# Nanobody variants against a DUF2147 protein

The target is a DUF2147 domain-containing protein from Alphaproteobacteria.

Target sequence: MLTMLFAMAAAAQSADSVVGTWHSPVKNGIIDIQKCGSSLCGTLQSGDDIKANPAAKDVNNKDEAQRGRQLKGIQMLSGFSWDGSAWSGGKVYNPSDGGTYSGKITPVDANSLKLRGCIIWPACKTDTWTRVR

Starting nanobody, numbered sequentially: EVQLVESGGGLVQPGGSLRLSCAASGFTFSSNNIIGWVRRAPGKGEELVARIYLALGITYYADSVKGRFTISADISKNTAYLQMNSLRVEDTAVYYCARWLVDLEYFSSSIIWGQGTLVTVSS

Computed backbone of the complex, before any changes:
Amino acid sequence: MLTMLFAMAAAAQSADSVVGTWHSPVKNGIIDIQKCGSSLCGTLQSGDDIKANPAAKDVNNKDEAQRGRQLKGIQMLSGFSWDGSAWSGGKVYNPSDGGTYSGKITPVDANSLKLRGCIIWPACKTDTWTRVR
Amino acid sequence: EVQLVESGGGLVQPGGSLRLSCAASGFTFSSNNIIGWVRRAPGKGEELVARIYLALGITYYADSVKGRFTISADISKNTAYLQMNSLRVEDTAVYYCARWLVDLEYFSSSIIWGQGTLVTVSS
């Protein structure tokens, strides 16, 4: 009887399990995810471009006023809503082309999540992000 | 020079048909391309009316044109087409061809736009 209570708690991933620091396979990005209101906020902390030049700027941003900001600390994830099993309806900003794309974040376990992003449907990809801390 | 050149626009009466062409030069269409048609009517914003993902042959149509317009591509001729049937006055617009080069590994894209071709539907 007690083991079923532990199994039920261990089998259910909470919406909050995606909070933390994550490694993305895309340019080895390191993204901090925090809750912001009823959504998620994700900021870019490191990656291949930032390691090569810590002062790298967001030069491909479509808004000229934003091009002077440093890549480190930019918001990449926004606008997600929890639907009962995943954070859906979100946006993913890619500084490499200045594009903002649709995103869905699904918790998998304590140390992994899936990010599904679409450039323009049906051109979509699912990546696995792994927890750093 | 890398470009897309639209042709086939013109004046047509309501209920008529037109076939727009979009020829690529300086590059070739390939399977990782999405080709689309975007229109801009006077005083209105842009509307994506049709697109095709070449790798899968998957098409999309705006509700306003579904059942009347057909997008296709002939990779061997490096050309995409928009067949427009049962034309209405509200289809009057400049029609632009566009190509998305999709990079799913790096989650990015690049776009080439045509210059546009005018379609006027008037009695």

All structures and binding effects here are computed predictions, not experimental measurements.

## Step 1

Q: What does W100->R do in the binder's CDR3?

A: It scores far below the starting design, which remains the parent. Tryptophan rests against target I120, whereas the arginine variant cannot be placed reliably. Trading a broad nonpolar ring for a flexible, charged chain may remove support that this particular parent needs.

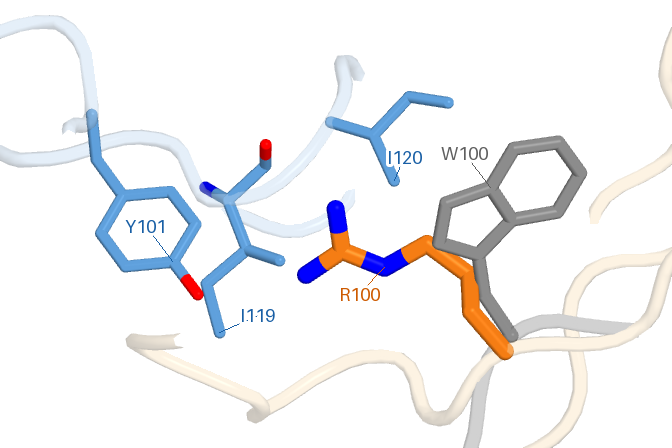
W100->R overlaid on the parent's pose near target Y101, I119 and I120, with the old side chain gray, the new one orange and target residues blue. Only one of the repeated predictions is pictured each time, with dashes for its possible hydrogen bonds; the text follows the consensus of the predictions, so the two can differ.

## Step 2

Q: How does R51->Y in CDR2 fare?

A: It gives a predicted gain and becomes the parent. Like arginine, tyrosine touches target I120 and hydrogen-bonds to the backbone of target W121, but it also lies against W121. An aromatic ring plausibly suits this hydrophobic patch better than a charge, although binder L104 loses its side-chain contact with target K125.

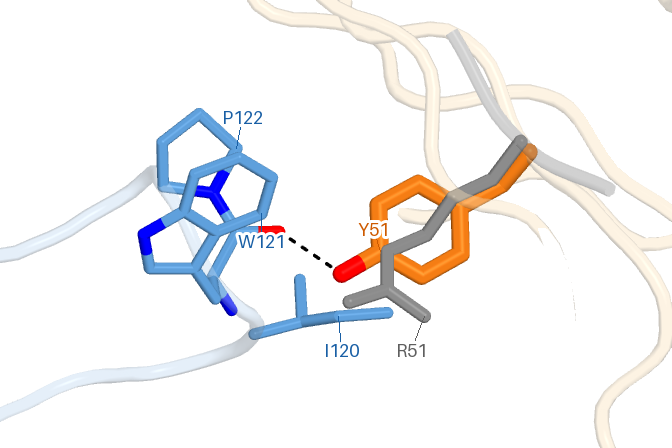
R51->Y beside target I120, W121 and P122.

## Step 3

Q: What follows from Y53->Q/S109->K, in CDR2 and CDR3?

A: A large predicted loss follows. In the parent, Y53 covers target P122 and A123, while S109 hydrogen-bonds to target Y101 and, through its backbone, target D97. The variant has no dependable pose, and either losing the ring or lengthening the serine could be responsible.

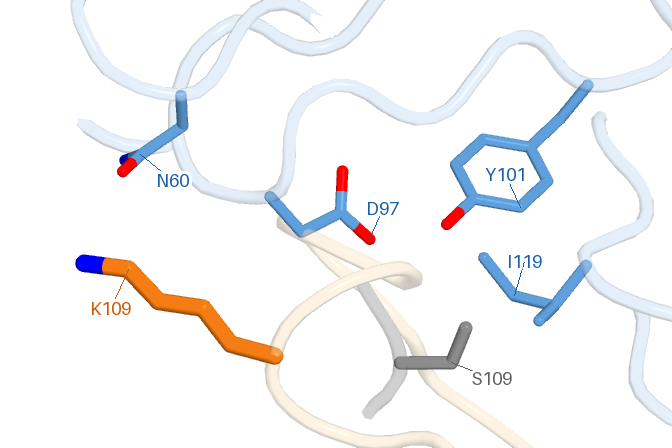
S109->K overlaid on the parent's pose near target D97, Y101 and I119.

## Step 4

Q: How does Y106->E/S108->H in CDR3 compare with the parent?

A: It scores far below. Binder Y106 ordinarily meets target K27 and makes a backbone hydrogen bond to target N94, while binder S108 sits against target D97. With both replaced and the binding geometry uncertain, neither replacement can be singled out.

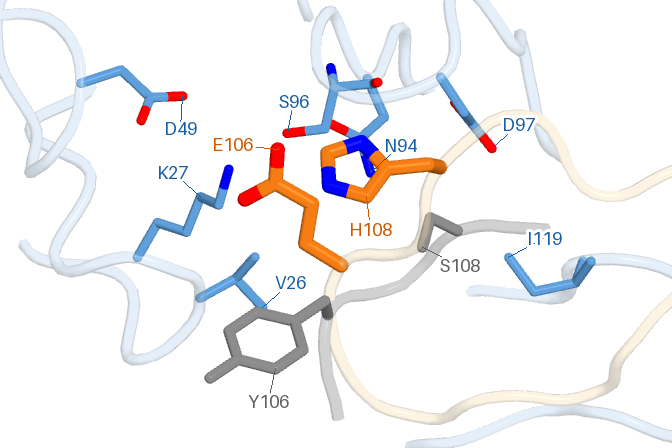
Y106->E/S108->H overlaid on the parent's pose near target K27, N94 and D97.

## Step 5

Q: What is the effect of L104->W in CDR3?

A: The predicted loss is large. The parent's leucine fits against target A123 and C124, and its backbone hydrogen-bonds to target K125. Tryptophan may be too bulky to lie along this strand, though no trustworthy pose emerges to confirm that.

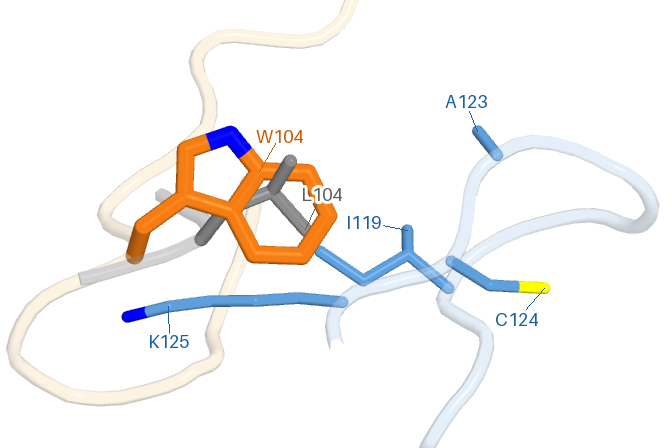
L104->W beside target A123, C124 and K125.

## Step 6

Q: What happens with W100->R/V102->I in CDR3?

A: The pair scores far above the parent and is carried forward. Binder position 100 shifts its contact from target I120 to I119. Binder I102 keeps valine's partners, target I119 and A123, and its extra carbon may fill that space better.

The same arginine brings a loss in step 1, so context appears to matter. Both Y51 and I102 are new to the binder since then, and the gain cannot be assigned to one replacement.

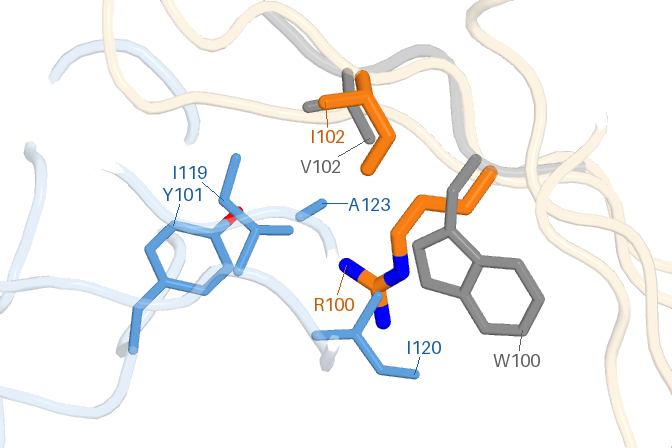
W100->R/V102->I beside target I119, I120 and A123.

## Step 7

Q: Where does L104->M/S109->Y in CDR3 rank?

A: It falls far below the parent, without a settled pose. Binder L104 normally lines target A123 and C124, and binder S109 now touches target I119 alongside its hydrogen bonds. Tyrosine could crowd that site, or flexible methionine could fit the strand less well.

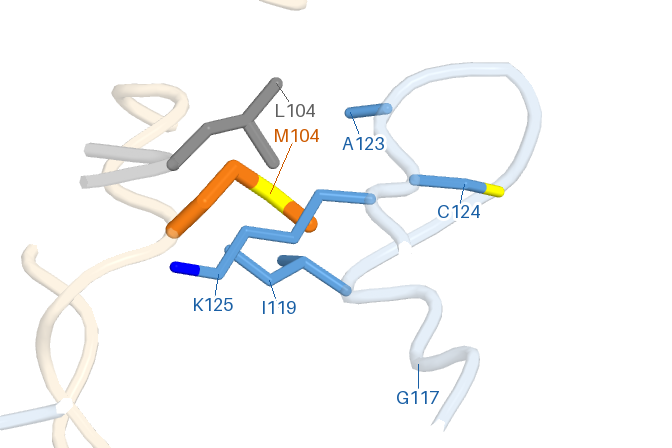
L104->M overlaid on the parent's pose near target A123, C124 and K125.

## Step 8

Q: What comes of Y51->W/S109->H, in CDR2 and CDR3?

A: The result is a large predicted loss. The parent's Y51 engages target I120 and W121, and its S109 sits among target D97, Y101 and I119. Both replacements add bulk at hydrogen-bonding sites, a possible cause that the variant's uncertain placement leaves unconfirmed.

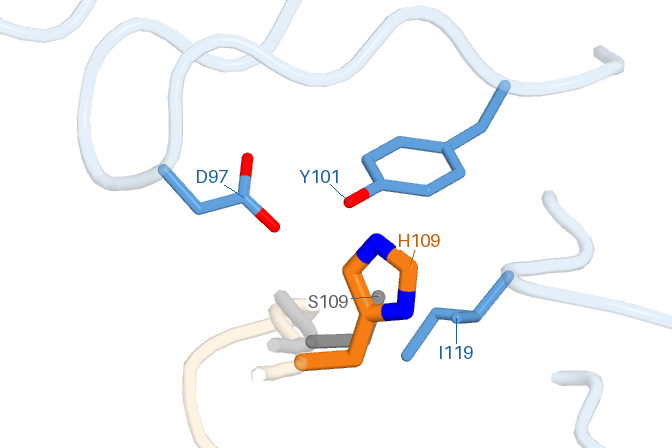
S109->H beside target D97, Y101 and I119.

## Step 9

Q: How does Y51->M/R100->Y, in CDR2 and CDR3, perform?

A: It scores far below the parent, and no convincing complex is modelled. Methionine lacks the ring and hydroxyl that binder Y51 offers target W121. Tyrosine also replaces an arginine that touches target I119, so the cause stays unresolved.

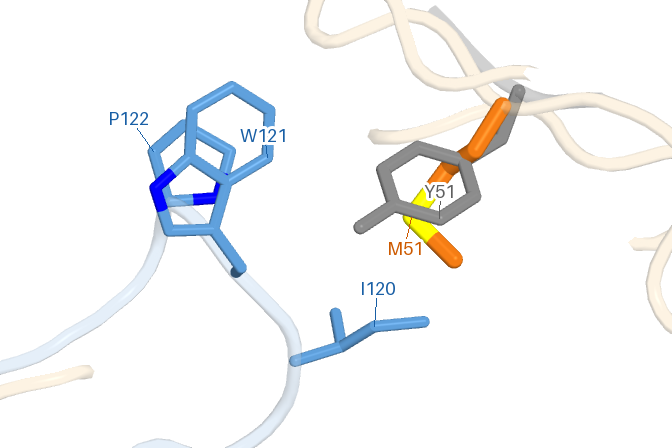
Y51->M overlaid on the parent's pose near target I120, W121 and P122.

## Step 10

Q: What does L56->T/Y106->Q do, in CDR2 and CDR3?

A: It brings a predicted gain and is the new parent. Binder L56 has no consistent partner, and T56 only grazes target P122. Binder Q106 gives up tyrosine's contact with target K27 but keeps the backbone hydrogen bond to target N94, so the ring appears dispensable. The backbone of binder S109 also gains a bond to target Y101, which may contribute, though it cannot be traced to either replacement.

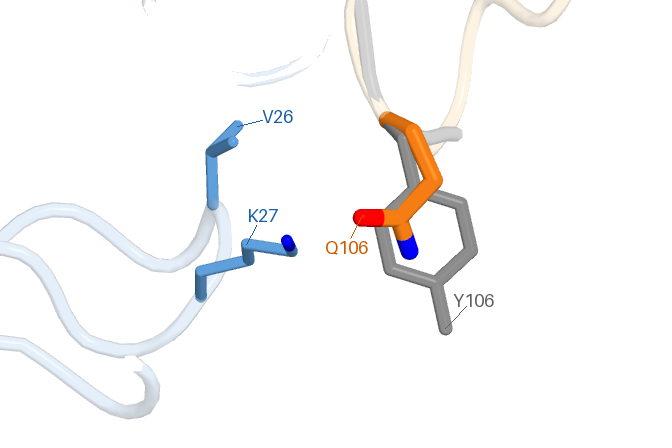
Y106->Q beside target V26 and K27.

## Step 11

Q: How does I34->Y/F107->Y, in CDR1 and CDR3, fare?

A: It scores far below the parent. Binder I34 only brushes target I120 and A123, but binder F107 nestles among target V92, Y101, G117, C118, I119 and K125. A hydroxyl may be costly to bury in this largely nonpolar pocket. However, the variant lacks a reliable pose, and added bulk at binder position 34 could also matter.

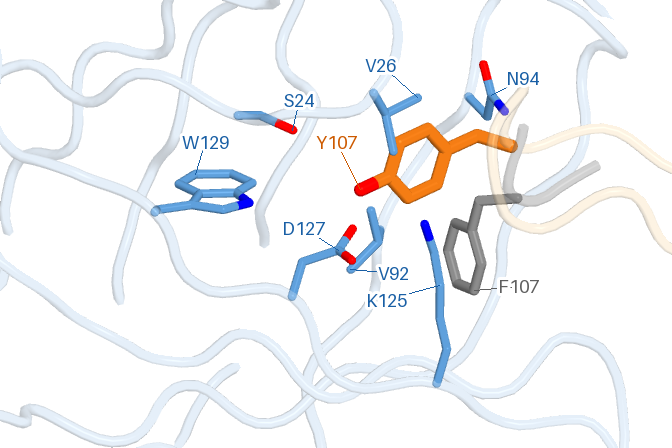
F107->Y overlaid on the parent's pose near target V92, N94 and K125.

## Step 12

Q: What about Y51->I/F107->Y, in CDR2 and CDR3?

A: This too is a large predicted loss, with the docking left uncertain. Isoleucine cannot supply binder Y51's side-chain hydrogen bond to target W121. A second loss involving F107->Y adds to the suspicion that the pocket prefers phenylalanine, although neither step tests it alone.

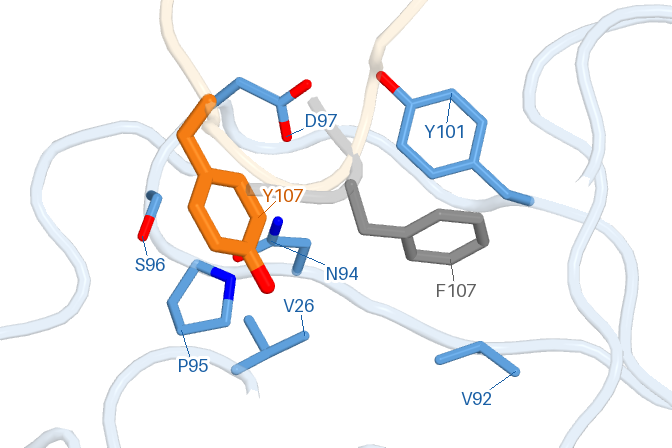
F107->Y overlaid on the parent's pose near target V92, N94 and Y101.

## Step 13

Q: What is the effect of D103->I/S109->Y in CDR3?

A: The variant lands far below the parent and cannot be positioned with confidence. Binder D103 hardly reaches target I119, whereas binder S109 hydrogen-bonds to target D97 and Y101. Crowding at the serine's site is again plausible, but removing aspartate could also alter the loop's shape.

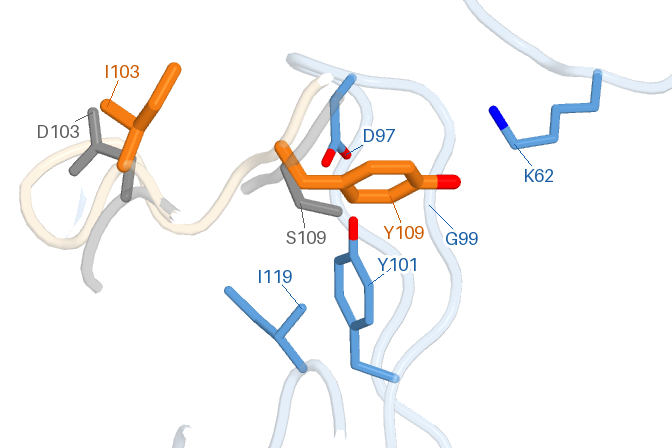
D103->I/S109->Y overlaid on the parent's pose near target D97, Y101 and I119.

## Step 14

Q: What does S109->N in CDR3 do alone?

A: It produces a large predicted loss. Asparagine retains the backbone bond to target D97 and a hydrogen bond to target Y101, but its backbone no longer bonds to Y101. New contacts, binder N109 with target I119 and binder R100 with target I120, do not compensate. Serine's small size may let the backbone approach closely, which fits every loss involving a larger residue here.

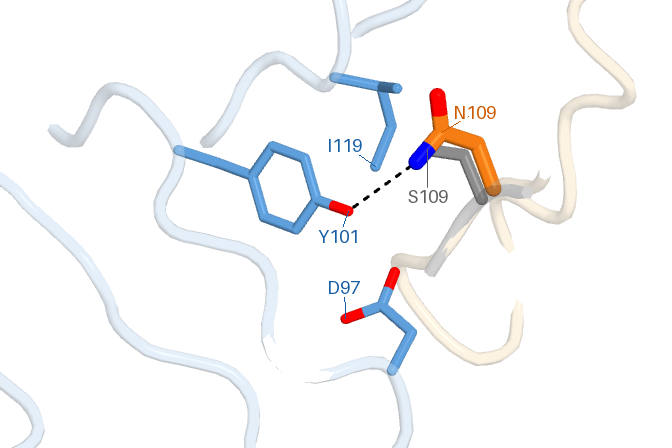
S109->N beside target D97, Y101 and I119.

## Step 15

Q: Where does R100->Y/E105->G in CDR3 rank?

A: It scores below the parent. Binder R100 skims target Y101, I119 and I120, while tyrosine skims only I120. Glycine preserves the backbone hydrogen bond from binder position 105 to target K125. These small contact changes explain little, though glycine might loosen the loop.

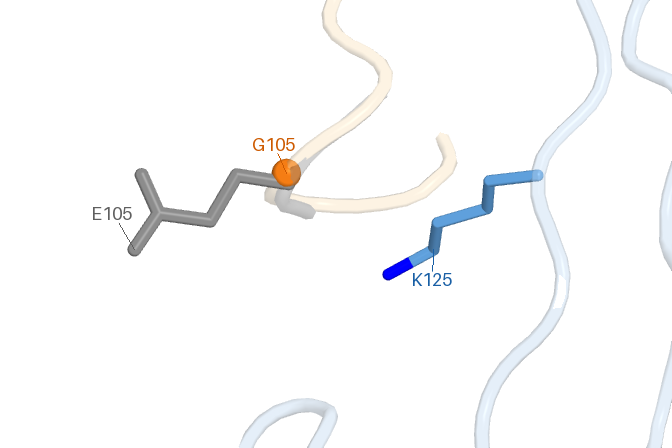
E105->G beside target K125.

## Step 16

Q: How does I102->L in CDR3 compare?

A: It scores about level with the parent, which is retained. Leucine meets the same target residues, I119 and A123, suggesting that either isomer fits. Binder R100 and L104 gain contact with target I119, while binder S109 loses its backbone bond to target Y101. Losing that bond is therefore unlikely to explain step 14 by itself.

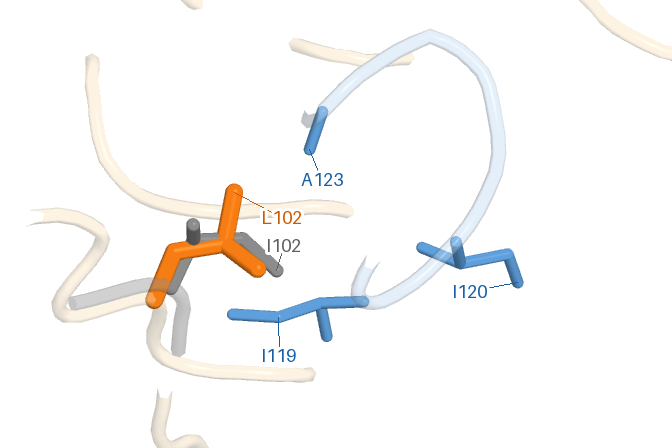
I102->L beside target I119, I120 and A123.

## The resulting design

The best design comes from step 10 and carries R51->Y/L56->T/W100->R/V102->I/Y106->Q. It scores far above the start, and its interface is predicted with confidence.

Final sequence: EVQLVESGGGLVQPGGSLRLSCAASGFTFSSNNIIGWVRRAPGKGEELVAYIYLATGITYYADSVKGRFTISADISKNTAYLQMNSLRVEDTAVYYCARRLIDLEQFSSSIIWGQGTLVTVSS

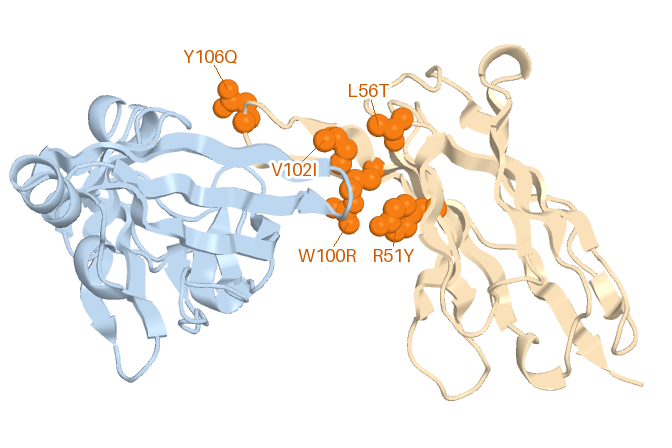
The final complex, with the target pale blue, the binder pale orange and side chains that differ from the start as orange spheres.

## What this target wants

The predictions favor a CDR3 that combines hydrophobic fit with backbone hydrogen bonds. Binder F107 fills the pocket around target V92, Y101 and I119, binder L104 follows target A123 and C124, and isoleucine or leucine at binder position 102 covers target I119 and A123. The binder's backbone reaches target K125 from positions 104 and 105, target N94 from 106 and 107, and target D97 and Y101 from 109, where serine is preferred.

In CDR2, the models favor tyrosine at 51, offering both a ring and a hydrogen bond to target W121. Binder Y53 and I58 extend the nonpolar contact around target P122.

The clearest things to avoid in the binder are a larger residue at 109 and tryptophan at 104. Tyrosine at 107 and replacements of Y51 also look unfavorable, on evidence from paired changes only. Arginine at 100 scores well alongside Y51 and I102 but poorly in the starting design, so it is best judged together with its neighbors.